# Nanobody variants against a RelE/ParE family toxin

An arginine set among hydrophobic strand residues marked the binding site on the target, a type II toxin-antitoxin system RelE/ParE family toxin from Actinomycetota. Nothing was measured experimentally; all structures and binding effects were computational predictions.

Target sequence: MTERRDVRVSAQFFEDLDRQLDTERGHNGEPSAIDFQSIELIEIVEWFATDFDSLPPVFDGRSDYRVLIKNGILVRAMRVVGVLASDGAIELVGLDLDLRMGWD

Starting nanobody: EVQLVESGGGLVQAGGSLRLSCAASGFNIAFSDNGWYRQAPGKQRVVVASISVLGRITYPDSVKGRFTISRDNAKNTVYLQMNSLKPEDTAVYYCAKTLRIHGRTQEHWGQGTQVTVSS

Structure prediction before any mutation:
Amino acid sequence: MTERRDVRVSAQFFEDLDRQLDTERGHNGEPSAIDFQSIELIEIVEWFATDFDSLPPVFDGRSDYRVLIKNGILVRAMRVVGVLASDGAIELVGLDLDLRMGWD
Amino acid sequence: EVQLVESGGGLVQAGGSLRLSCAASGFNIAFSDNGWYRQAPGKQRVVVASISVLGRITYPDSVKGRFTISRDNAKNTVYLQMNSLKPEDTAVYYCAKTLRIHGRTQEHWGQGTQVTVSS
Repeated sequence: MTERRDVRVSAQFFEDLDRQLDTERGHNGEPSAIDFQSIELIEIVEWFATDFDSLPPVFDGRSDYRVLIKNGILVRAMRVVGVLASDGAIELVGLDLDLRMGWD
Repeated sequence: EVQLVESGGGLVQAGGSLRLSCAASGFNIAFSDNGWYRQAPGKQRVVVASISVLGRITYPDSVKGRFTISRDNAKNTVYLQMNSLKPEDTAVYYCAKTLRIHGRTQEHWGQGTQVTVSS
């Protein structure tokens, strides 16, 4: 087991989440923002806490920004960007979602 | 340094085909959204194809069925296959990538490649 890091979720991450999901569940089966936080975000935090060093870098020549791309439980897929802060914690700073469960 | 370089433009007869390439460096195209845009003289730049980091592809109706965006992650290159070209497709074509990070959409653009479709 590799080093476990503290994970912080930035205000900008929550802004990204709120831009993509509503407070209420969608009629097409889209989760609410609270559903996402209760289920998906927990797994995202665990990935960054335990596996940050295994995630691919976003930019050539620097290793502080890393990306998680995976299928979701409630959403079809997600991309999450985390950055290694100067205090050794990981800060989640970007979120993109694909909500379609069955291609339109 | 992030760079995007378009190639493959030129002069082609109506009904013909061209394949544009967008070679990327300084970042991995698999981790960003990518798109093709065009700007005709005197007009605003408009999207003609997009492919999200998560694989979703969209086209406006004006090119749907004629244009195909694709990418080759091993070559770090995005493509636009343009078939059944019309004179109204004449424009400078740009590739771009976007990434949502720190509450901002970062944009990087190529210099563009001219496509001219003769009638």

Residues were numbered sequentially along each chain, without an antibody numbering scheme. In the starting model, all three binder CDR loops touched that arginine, target R79.

1. In a word, the predicted effect of G55→Y was neutral. The CDR2 glycine had no consistent target contact, and tyrosine only grazed target R76, so the added ring found little to engage. The starting design was retained.

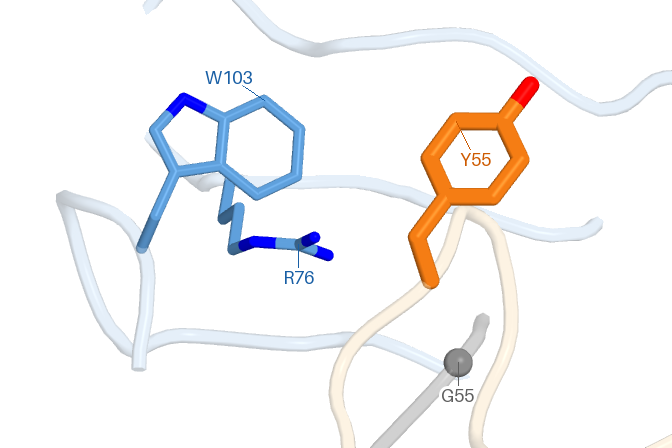
G55→Y is shown with target R76 and W103, with the old side chain gray, the new one orange and target residues blue. Throughout, dashed lines are the polar contacts of just the one model drawn; the description keeps to bonds found in a majority of the models.

2. A30→G was computed to be binding-neutral. This CDR1 position brushed target I69 with or without its methyl group. A salt bridge appeared between binder D33 and target R79, but it brought no net advantage, and alanine stayed.

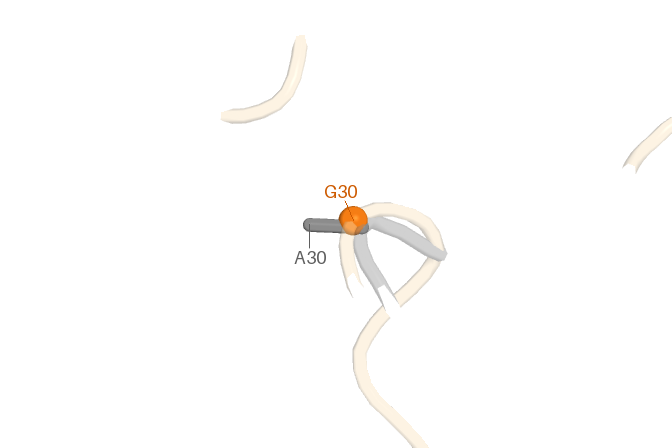
A30→G is shown with no target residue near enough to draw.

3. With L54→Y in place, the binder was predicted to outperform the best design so far. In CDR2, leucine had rested against target A77, M78, L97 and D98. Tyrosine gave up L97, added target I69 and R79, and hydrogen-bonded to D96 and to the backbones of R79 and D96. A ring tipped with a hydroxyl probably suited these strands, which offered both packing surface and polar backbone groups. The salt bridge from binder D33 to target R79 also formed. The replacement was carried forward.

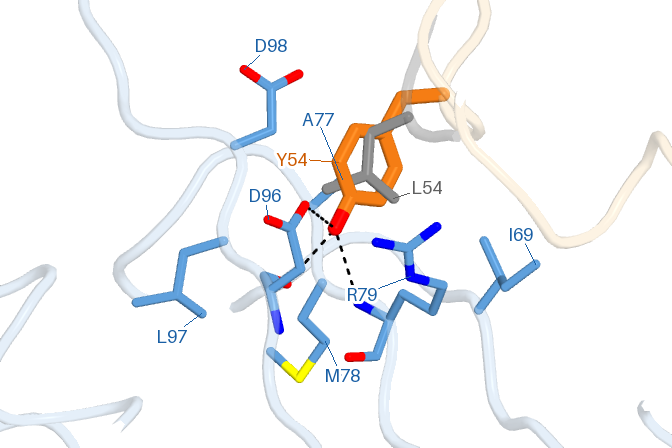
L54→Y is shown with target I69, A77, M78, R79 and D96 to D98.

4. The predicted verdict on T98→Y was neutral. Threonine and tyrosine at this CDR3 position both made only marginal contact with target R79, and the candidate was set aside.

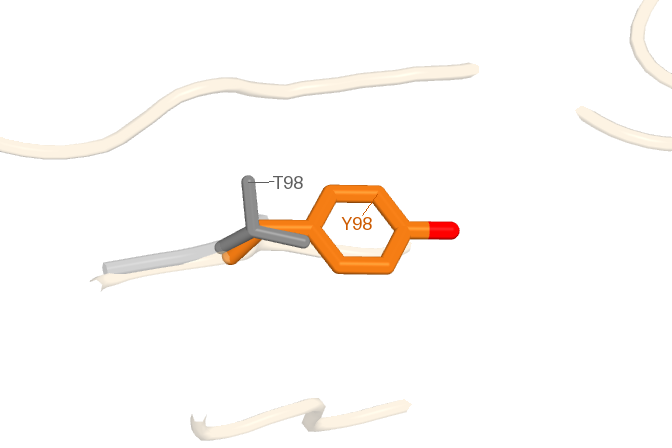
T98→Y is shown without target residues, none being close enough to draw.

5. Y54→V was a large loss for predicted binding. Of the tyrosine's packing partners, valine kept only target A77, and the side-chain hydrogen bonds disappeared. Binder G26 and F31 also each lost a backbone hydrogen bond, to target D60 and R79 respectively. The short, nonpolar side chain apparently could not span this patch, and tyrosine was kept.

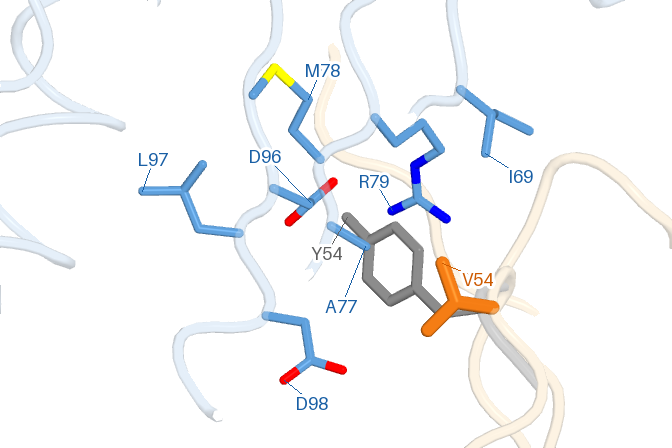
Y54→V is shown with target I69, A77, M78, R79 and D96 to D98.

6. With I101→F, the modelled binder surpassed the best design so far. The CDR3 isoleucine had lain against target Y65 and V81. Phenylalanine held both and reached target F59 and V93, while binder L99 gained contact with target V81. The broader ring probably covered this hydrophobic surface more fully. The replacement was carried forward alongside binder Y54.

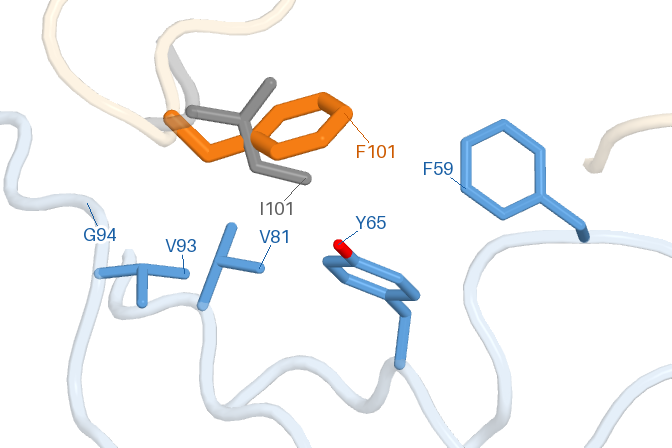
I101→F is shown with target F59, Y65, V81, V93 and G94.

7. For R56→K, the prediction came down to no real change. The CDR2 arginine had formed a salt bridge with target D98 while lying near the positive charge of target R76. Lysine made no lasting contact, so an attraction and a repulsion may have been removed together. Arginine was retained.

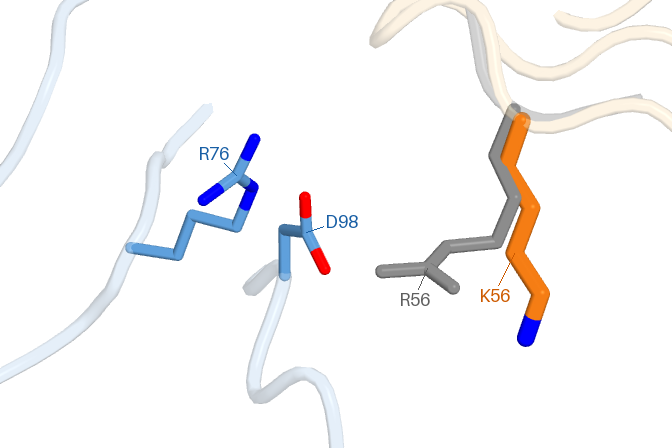
R56→K is shown with target R76 and D98.

8. F101→S was a major setback for computed binding. Serine only skimmed target Y65, V81, V93 and G94, whereas the ring had packed against the first three and F59. Binder Y54 also lost a hydrogen bond to target D96, and binder R56 came near the like charge of target R100. A small polar residue probably left the hydrophobic patch poorly covered. Phenylalanine stayed.

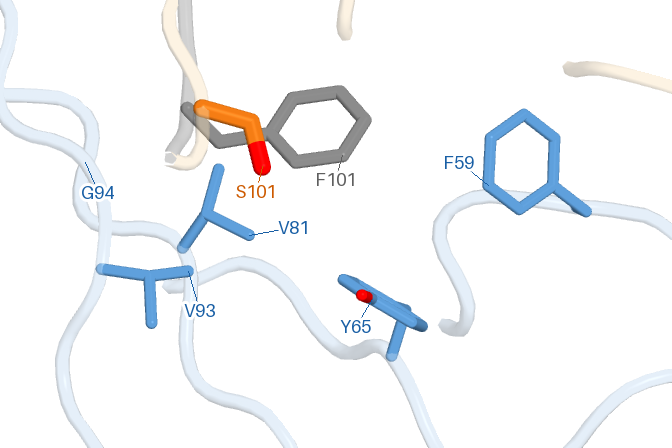
F101→S is shown with target F59, Y65, V81, V93 and G94.

9. With D33→E in place, the binder was predicted to fall far below the best design so far. The CDR1 aspartate had formed a salt bridge with target R79. The glutamate candidate could not be placed reliably on the target, so its contacts offered no explanation. Charge was unchanged, which suggested that side-chain length mattered. Aspartate was kept.

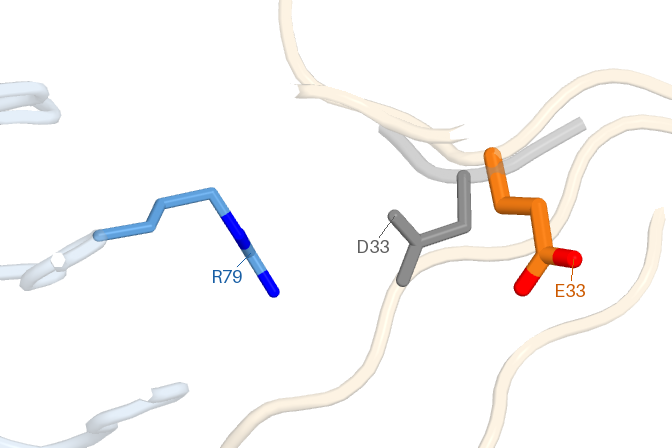
D33→E is shown with target R79.

10. In short, R56→Y was neutral by prediction. Tyrosine exchanged the salt bridge to target D98 for a hydrogen bond, packed against target D98 and R100, and removed the charge near target R76. Binder F27 also gained contact with target V58 and F59. These additions gave no net benefit, and the replacement was not adopted.

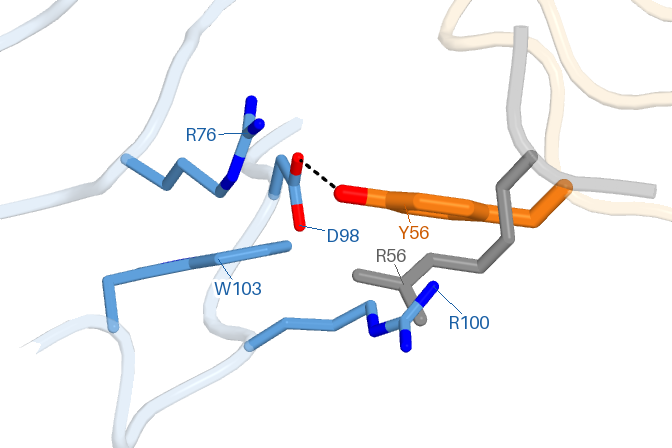
R56→Y is shown with target R76, D98, R100 and W103.

11. R100→Y, in the binder's CDR3, was a heavy loss for predicted binding. Arginine had packed against target D16 and formed a salt bridge with it, despite the nearby positive charge of target R19. Tyrosine kept the packing and hydrogen-bonded to the target's helical residues Q12, D16 and R19. Elsewhere, binder F27 gained target V58, and binder V2 lost target F59. Hydrogen bonds from an uncharged side chain apparently could not replace the ion pair, and arginine remained.

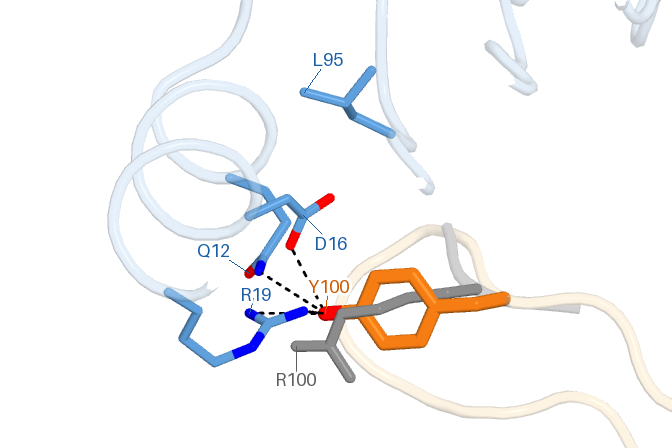
Binder R100→Y is shown with target Q12, D16, R19 and L95.

12. Carrying F31→V, the binder was computed to improve on the best design so far. Valine preserved this CDR1 position's packing against target P56, V67 and I69 and its backbone hydrogen bond to target R79, and it added target V58. Binder N28 gained hydrogen bonds to the backbones of target P57 and V58, suggesting that the smaller side chain let CDR1 settle against that loop. The gain came even though binder F101 lost target F59 and binder R56 approached the like charge of target R100. The replacement was carried forward.

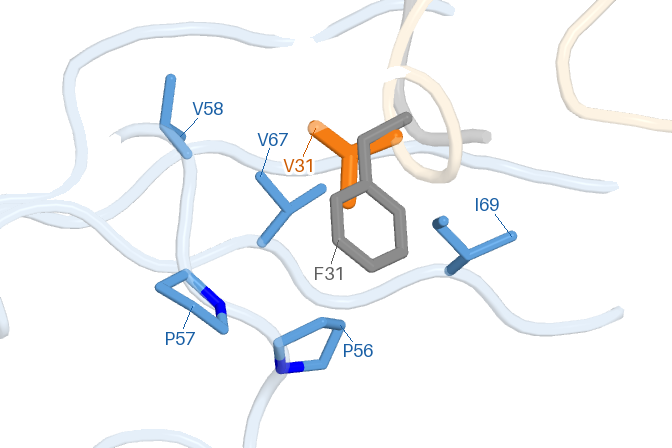
F31→V is shown with target P56, P57, V58, V67 and I69.

13. In a word, the prediction for Y54→L was worse. Leucine still packed broadly, against target A77 to R79 and D96 to D98, but it lost target I69 and the hydrogen bonds to the R79 and D96 backbones. This supported a role for the tyrosine's reach and hydroxyl, without separating the two. Tyrosine was retained.

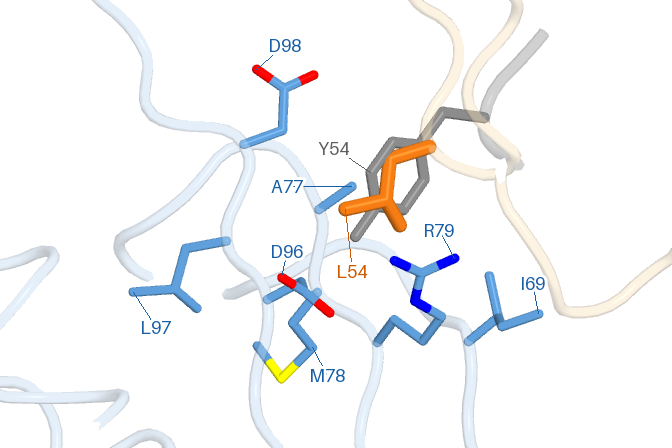
Y54→L is shown with target I69, A77, M78, R79 and D96 to D98.

14. R56→G was binding-neutral in the model. Glycine gave up the salt bridge to target D98 and the packing against target R100, but also removed a positive charge near target R76 and R100. As with lysine and tyrosine, the result implied that this side chain contributed little overall. The best design so far was unchanged.

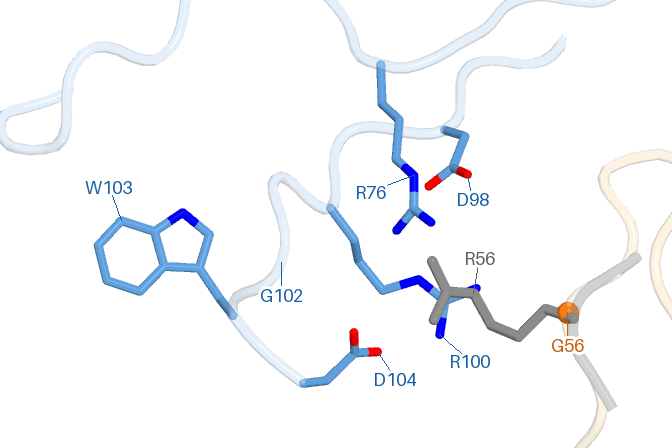
R56→G is shown with target R76, D98, R100 and G102 to D104.

15. With D33→E, now alongside binder V31, the candidate was predicted to trail the best design so far by a wide margin. Glutamate lost the salt bridge and scarcely met target R79. Binder R100 also stopped packing against target D16, and binder R56 moved away from target R100. The extra methylene probably put the carboxylate out of position, and aspartate stayed.

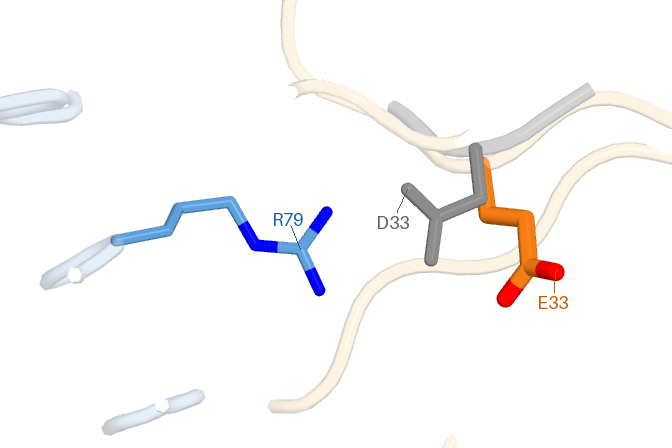
D33→E is shown beside target R79.

16. The computed verdict on D33→R was much worse. The salt bridge to target R79 gave way to two neighboring positive charges, and binder V31 lost its backbone hydrogen bond to the same residue. Repulsion was a likely cause, although the glutamate results suggested that length also counted. The candidate was set aside.

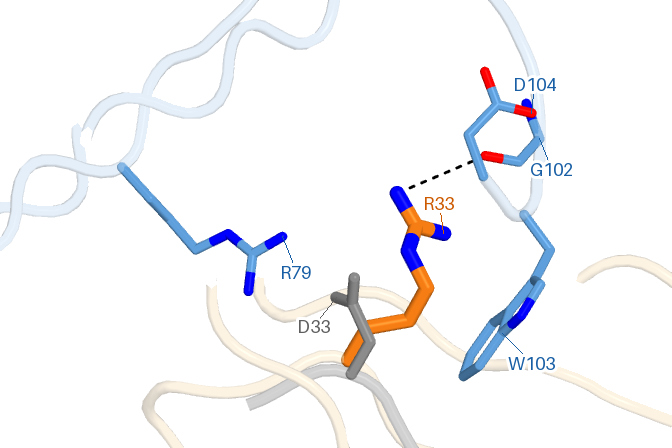
D33→R is shown with target R79, G102, W103 and D104.

The best design overall was candidate 12, which carried F31→V/L54→Y/I101→F. It was predicted to bind far better than the starting nanobody, and its interface was modelled with confidence.

Final nanobody: EVQLVESGGGLVQAGGSLRLSCAASGFNIAVSDNGWYRQAPGKQRVVVASISVYGRITYPDSVKGRFTISRDNAKNTVYLQMNSLKPEDTAVYYCAKTLRFHGRTQEHWGQGTQVTVSS

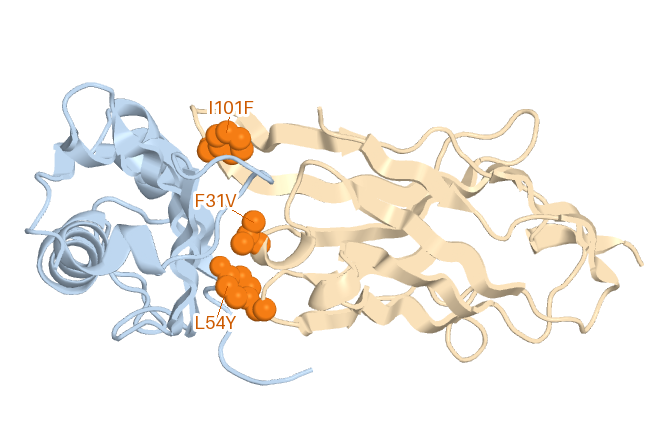
The whole final complex is shown with the target pale blue, the binder pale orange and side chains that differ from the start as orange spheres.

The predictions favored two aromatic residues against the target's strands. Tyrosine at binder position 54 combined packing around target I69, A77 and M78 with hydrogen bonds to the backbone, and phenylalanine at binder position 101 covered target Y65, V81 and V93. Binder position 31 did better with compact valine than with phenylalanine, beside the target loop from P56 to D60.

They also favored two charge pairs: aspartate at binder position 33 facing target R79, and arginine at binder position 100 facing target D16. Binder positions 30, 55, 56 and 98 were indifferent to the replacements tried. For predicted binding, the changes to avoid in the binder were smaller, nonaromatic side chains at 54 or 101, a longer or positive side chain at 33, and trading the salt bridge at 100 for tyrosine's hydrogen bonds.